Mutations in a minibinder against tRNA (guanine(46)-N(7))-methyltransferase

The target was tRNA (guanine(46)-N(7))-methyltransferase from an Actinomycetes bacterium, possibly a single domain of it.

Target sequence: MAVASLDEVWIFFPDPWPKQREQSRRLLRPEVVAQLAEVLKPGGCIRLATDIEDYWRKSADIIASSGFFAAPTVGRPEWRIETVFEKRGNAAGLPAVDMSFERL

Starting binder, 89 residues: RKVMVPGQYDAREQIEQGRRLGVDYLIAYGDAAYGRALQRAVLGEPVESVIDPDDPDIRTVVFRADAEVDEEALDRVDEAVERRRERLR

Here is the predicted structure of the unmutated complex.
């Protein structure tokens, strides 16, 4: 994709790879975040939704460390529908957290 | 222009949401079984397909959100992911 061609990138319920050994497989890695920063327009954003605290905490740290994104805004967009997977998580006490990171 | 990376869970619902909301591209990210299953569901050539250079089990497949898909094949992707999820619970 071309440099600064995207307005938004949506990452909803990515595979959490919970085992420590597998966490390098998580999508939001430093090299991927750098690529997202390159293709996102200033003023665009990354939107993350996950029910895994370790995932959004570590992802936010990686995104902040890139220097290309503002501090996250927490909040669910009205338009984001609840899938079957999310309904199961809510019933089990595992609600999703929504974050957006503005490209500076 | 918007890009969506649908999760391995509920791929069909995620893709339908993206289409309804006007997403331009979908990026399938995950292990080789997921990537290959999703490629079979898309009824044309993906825009791009990349095997992770550090982990050959991880693939990234990019396709247009308006690409025609085989709905039965997409349901099989969701079933395979659901079985994996159940084993983790």

The site centred on the target strand from E8 to F12, which paired with the binder's first strand. Around it, the target presented loops carrying D15, W17, R25, W79 and I81, and a helix carrying F85 and R88. All structures and outcomes here came from comparing computer predictions of the interface, not from measurement.

Trial 1. Y9F, in the loop after the binder's first strand, left computed binding about level. Either ring lay against target F85, suggesting that the hydroxyl mattered little in this setting. Binder Q8 gained a hydrogen bond to target D15, but the starting design was retained.

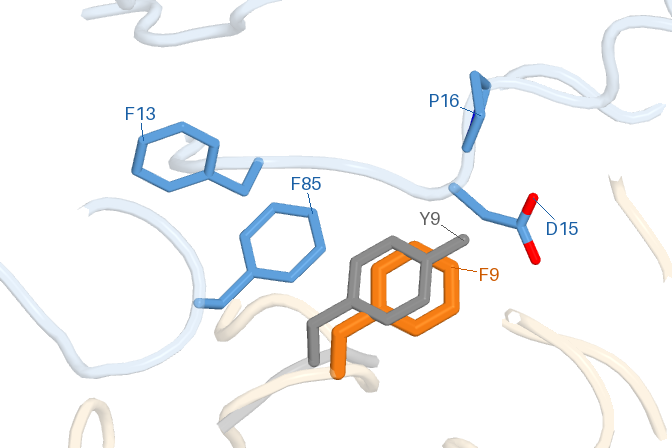
Y9F near target D15 and F85, with the old side chain gray, the new one orange and target residues blue. Here and below, any dashes link polar atoms that lie close in one sampled model; the text follows the consensus of the predictions, so the two can differ.

Trial 2. R85L, in the binder's third helix, was computed to be neutral and was not kept. Leucine gave up the arginine's contact with target F85, and binder E82 lost its salt bridge to target R88. Neither contact appeared essential at this stage.

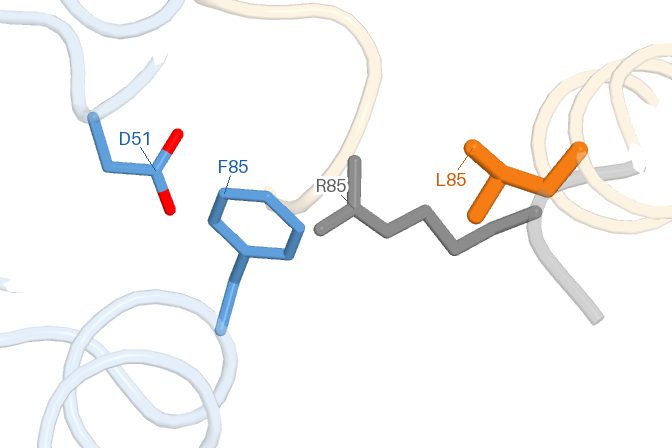
Binder R85L with target D51 and F85.

Trial 3. With Q8P, the design was predicted to bind better and became the best design so far. Proline touched target D15 as glutamine had. Binder Y9 gained a hydrogen bond to that aspartate and binder R84 reached target W17, although binder D10 lost some contacts. Proline restricts the backbone and may have held this loop in a suitable shape.

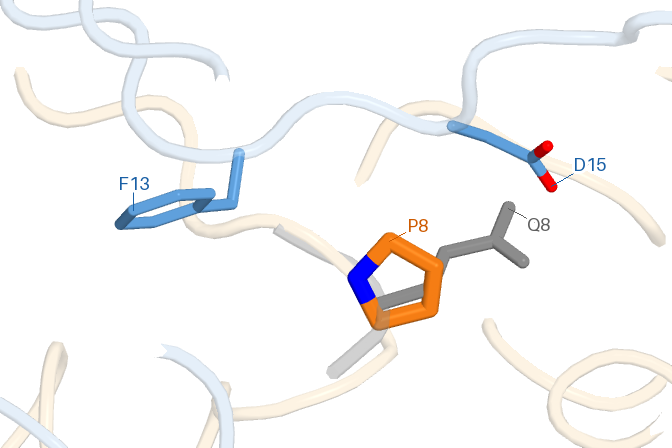
Q8P beside target F13 and D15.

Trial 4. Y9F, now next to the proline, sent computed binding up and was carried forward. The ring stayed against target D15 and F85, giving up its hydrogen bond to the former and its contact with target P16. Binder Q17 also reached target R80. Since the same mutation had been neutral before, the proline probably changed which ring suited the loop.

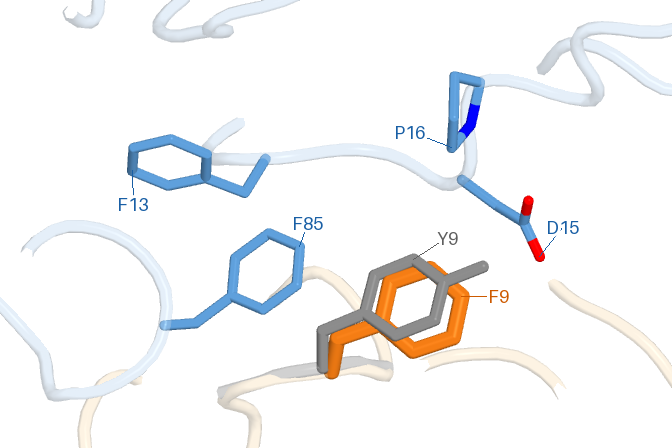
Y9F among target F13, D15, P16 and F85.

Trial 5. Q17R, in the binder's first helix, was computed to be unfavorable and was dropped. Arginine kept the hydrogen bond to the target backbone at I81, added one at E82, and exchanged contact with target R80 for T83. A longer, positive side chain near a target arginine may have cost more than the added bond returned.

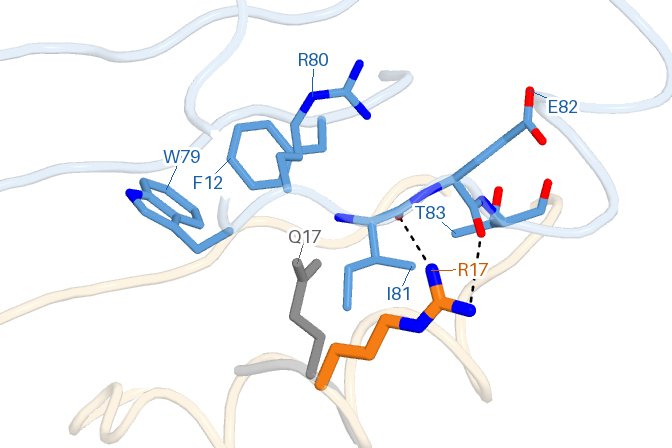
Q17R with target F12 and the loop from W79 to T83.

Trial 6. K2G+D55E was expected to be a much weaker binder and was set aside. Glycine removed the first-strand lysine's packing against target W10. In a binder loop, glutamate preserved the salt bridge to target R25 and added a hydrogen bond to target S24. Binder R89 also let go of target D51 and F85. Glycine plausibly loosened the pairing strand, but neither mutation was tested alone.

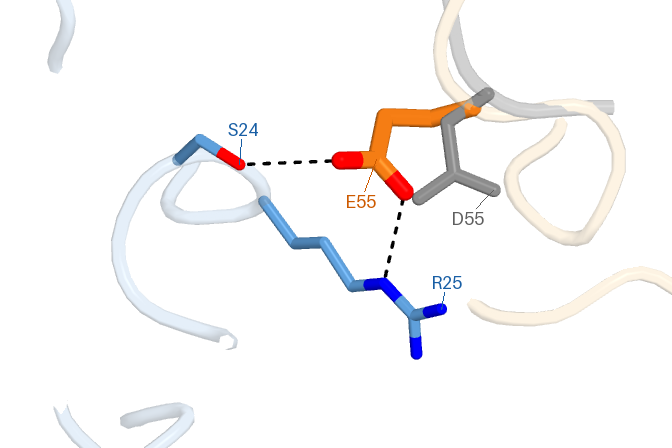
D55E beside target S24 and R25.

Trial 7. R85L, repeated on the Q8P+Y9F design, brought computed binding down and was not kept. This time leucine still touched target F85, and a close approach of positive charge to target R88 disappeared, so the local contacts did not explain the decline. Farther away, binder I58 lost contact with target W17.

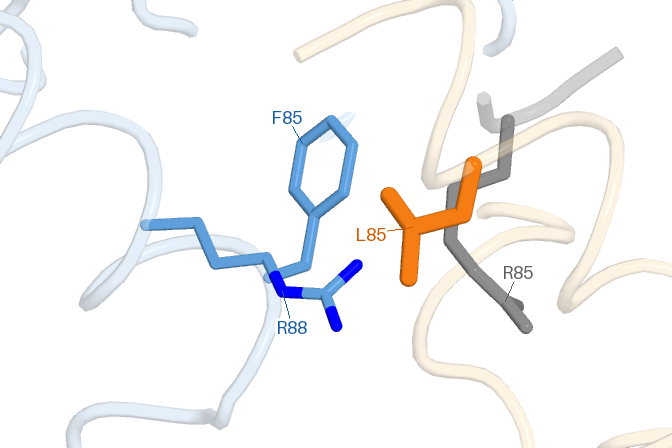
Binder R85L near target F85 and R88.

Trial 8. The M4F+D10E variant was predicted to bind worse and was discarded. Phenylalanine covered target W10 and F12 as methionine had, while glutamate kept the aspartate's contacts and added hydrogen bonds to the target backbone at V84 and F85. However, binder Q14 left target F12, and binder Q17 lost both its contact with target R80 and its hydrogen bond to target I81. Either larger side chain might have displaced the first helix.

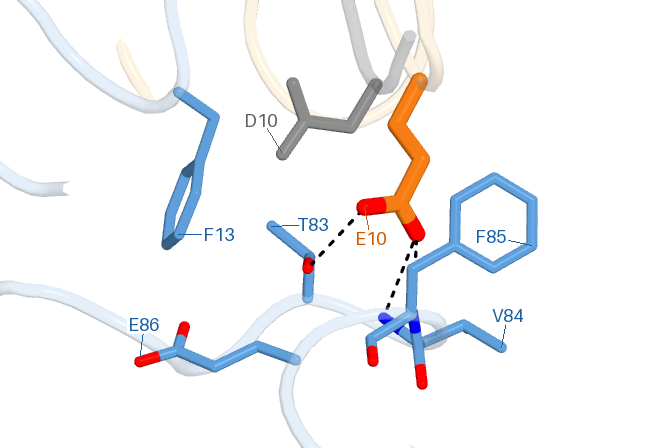
D10E alongside target T83, V84 and F85.

Trial 9. Computed binding went down with Y29V+R85A, and the pair was dropped. From the binder's second strand, tyrosine had hydrogen-bonded to target R29 and the backbone of target R25 while resting on target L27. Valine, short and nonpolar, only grazed that leucine. Alanine still touched target F85. The lost tyrosine bonds offered a likely cause, though the two effects were not separated.

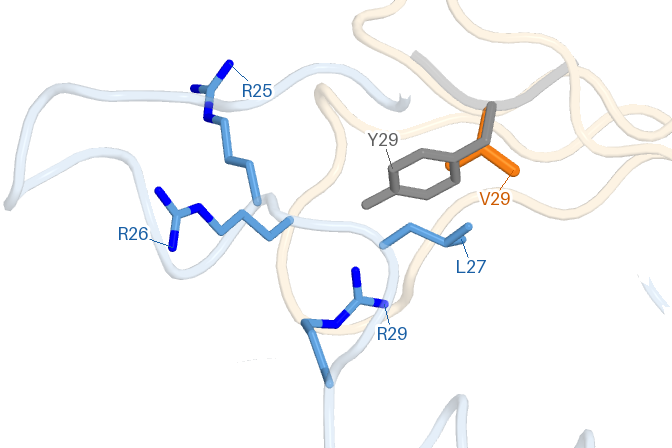
Y29V facing target R25, L27 and R29.

Trial 10. L21I+V23A was computed to be favorable, giving a new best design so far. Both positions, in the first helix and the following loop, still met target W10, and isoleucine also kept target W79. Binder V5 gained a backbone hydrogen bond with target F12, and binder Q17 replaced Q14 against that ring. Together the mutations may have let the paired strands settle closer.

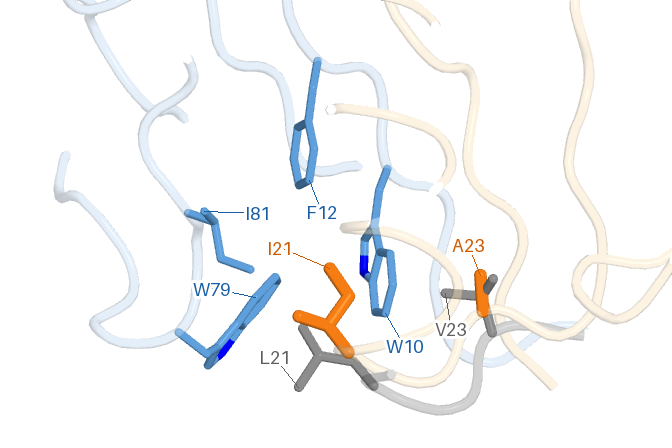
L21I+V23A around target W10, F12 and W79.

Trial 11. I21L+R85L drove computed binding sharply down and was rejected. The leucines kept the previous contacts, with target W10 and W79 at position 21 and target F85 at position 85, but binder R89 slipped away from target R88 and G89. One mutation undid part of a favorable pair and the other had been unfavorable in trial 7, so both may have contributed.

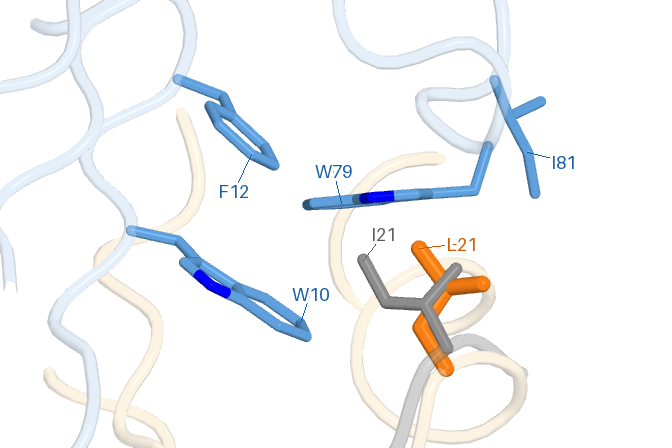
I21L near target W10, F12, W79 and I81.

Trial 12. With V5H+R89P, the design was predicted to bind far worse, and neither mutation was kept. Histidine maintained the strand's backbone bonds and reached target P14, but put a polar ring against target I11 and L27, where valine had offered a hydrophobic match. At the binder's end, proline abolished the salt bridge to target D51 and the packing along target F85, R88 and G89. Either change could have been costly.

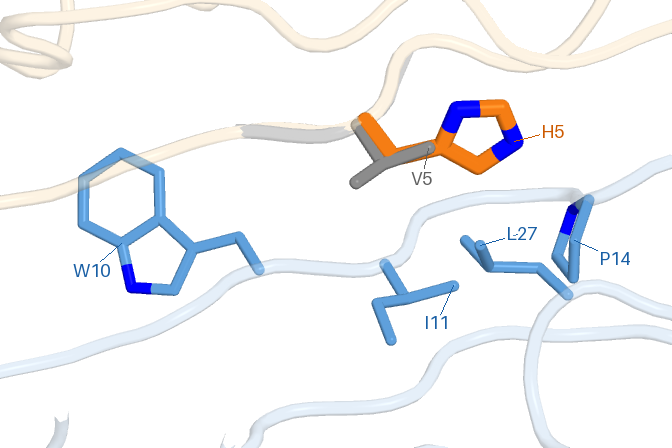
V5H among target W10, I11, P14 and L27.

Trial 13. F9Y+I58V was computed to be strongly unfavorable and was abandoned. Tyrosine held target F85 but lost target D15, while valine, in the fourth strand, held target R25 but lost target W17. Binder D10 also came away from target T83 and F85, suggesting that the loop around the restored hydroxyl had shifted.

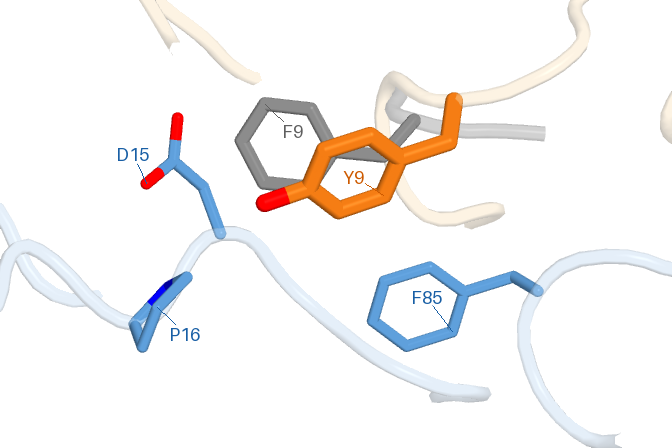
F9Y with target D15, P16 and F85.

Trial 14. L26F+S49A was expected to be a stronger binder and became the best design so far. Neither position, in the second and third strands, touched the target consistently before or after, and binder D52 lost its salt bridge to target R29. The contacts did not explain the gain, though an effect on the binder's own fold was possible.

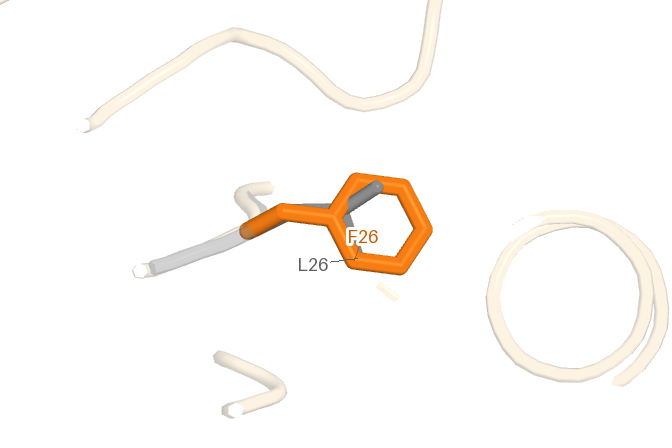
L26F, with no target residue near enough to be drawn.

Trial 15. I58V alone left computed binding essentially unchanged, so isoleucine stayed. Though one carbon smaller, valine reached both target W17 and R25. This pointed toward F9Y, or the combination, as the problem in trial 13, although the surrounding design had since changed.

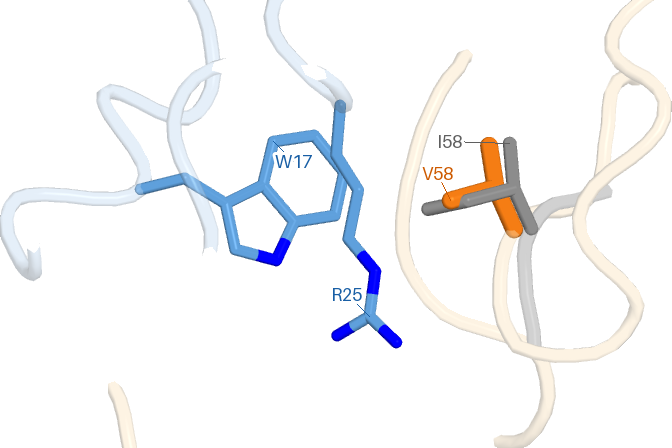
I58V beside target W17 and R25.

Trial 16. Computed binding went steeply down with L88T+R89V, which was not adopted. Threonine lost the leucine's hydrophobic contacts with target P16 and P18. Valine merely brushed target A92, whereas arginine had formed a salt bridge with target D51 and a hydrogen bond to the backbone of target F85. The pair apparently unfastened the binder's C-terminal end.

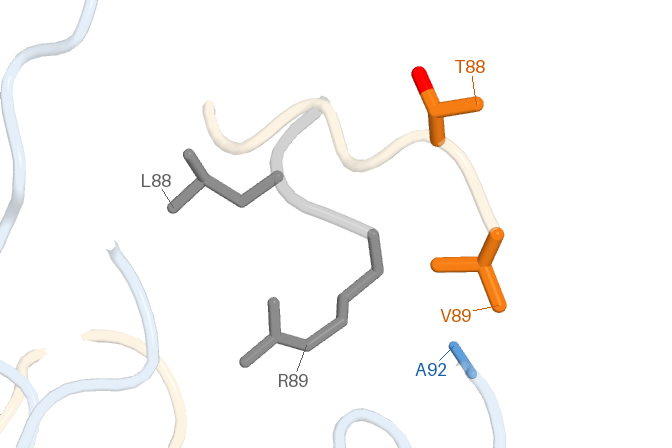
L88T+R89V near target A92, with the old binder laid onto the new pose.

The best design overall came from trial 14 and carried Q8P+Y9F+L21I+V23A+L26F+S49A. It was predicted to bind far better than the start, with a confidently modelled interface.

Final binder: RKVMVPGPFDAREQIEQGRRIGADYFIAYGDAAYGRALQRAVLGEPVEAVIDPDDPDIRTVVFRADAEVDEEALDRVDEAVERRRERLR

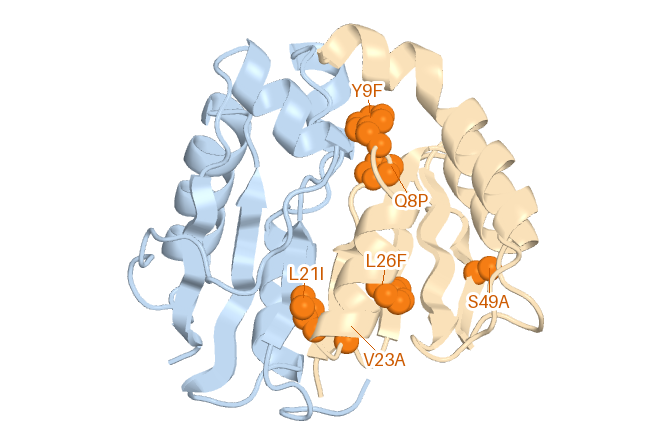
The whole final complex, with the target pale blue, the binder pale orange and side chains that differ from the start as orange spheres.

For this target, the predictions favored a binder strand paired with target E8 to F12, with binder K2 lying against target W10 and hydrophobic side chains at binder V3, M4 and V5. In the following loop, they favored proline at 8 together with phenylalanine at 9, facing target D15 and F85. Near target W10, they preferred isoleucine at 21 paired with a small alanine at 23. Away from the interface, they favored binder F26 and A49 as a pair.

The preferred design also kept binder D10, Q17 and Y29 for hydrogen bonds, acidic residues near target R25, and binder R85. Its end was held by hydrophobic L88 on the target's prolines and positive R89 at target D51. The predictions argued against arginine at 17 and, once the loop had changed, leucine at 85. On the evidence of paired mutations only, they also discouraged glycine at 2, histidine at 5, larger residues at 4 and 10, and shorter ones at 29, 88 and 89.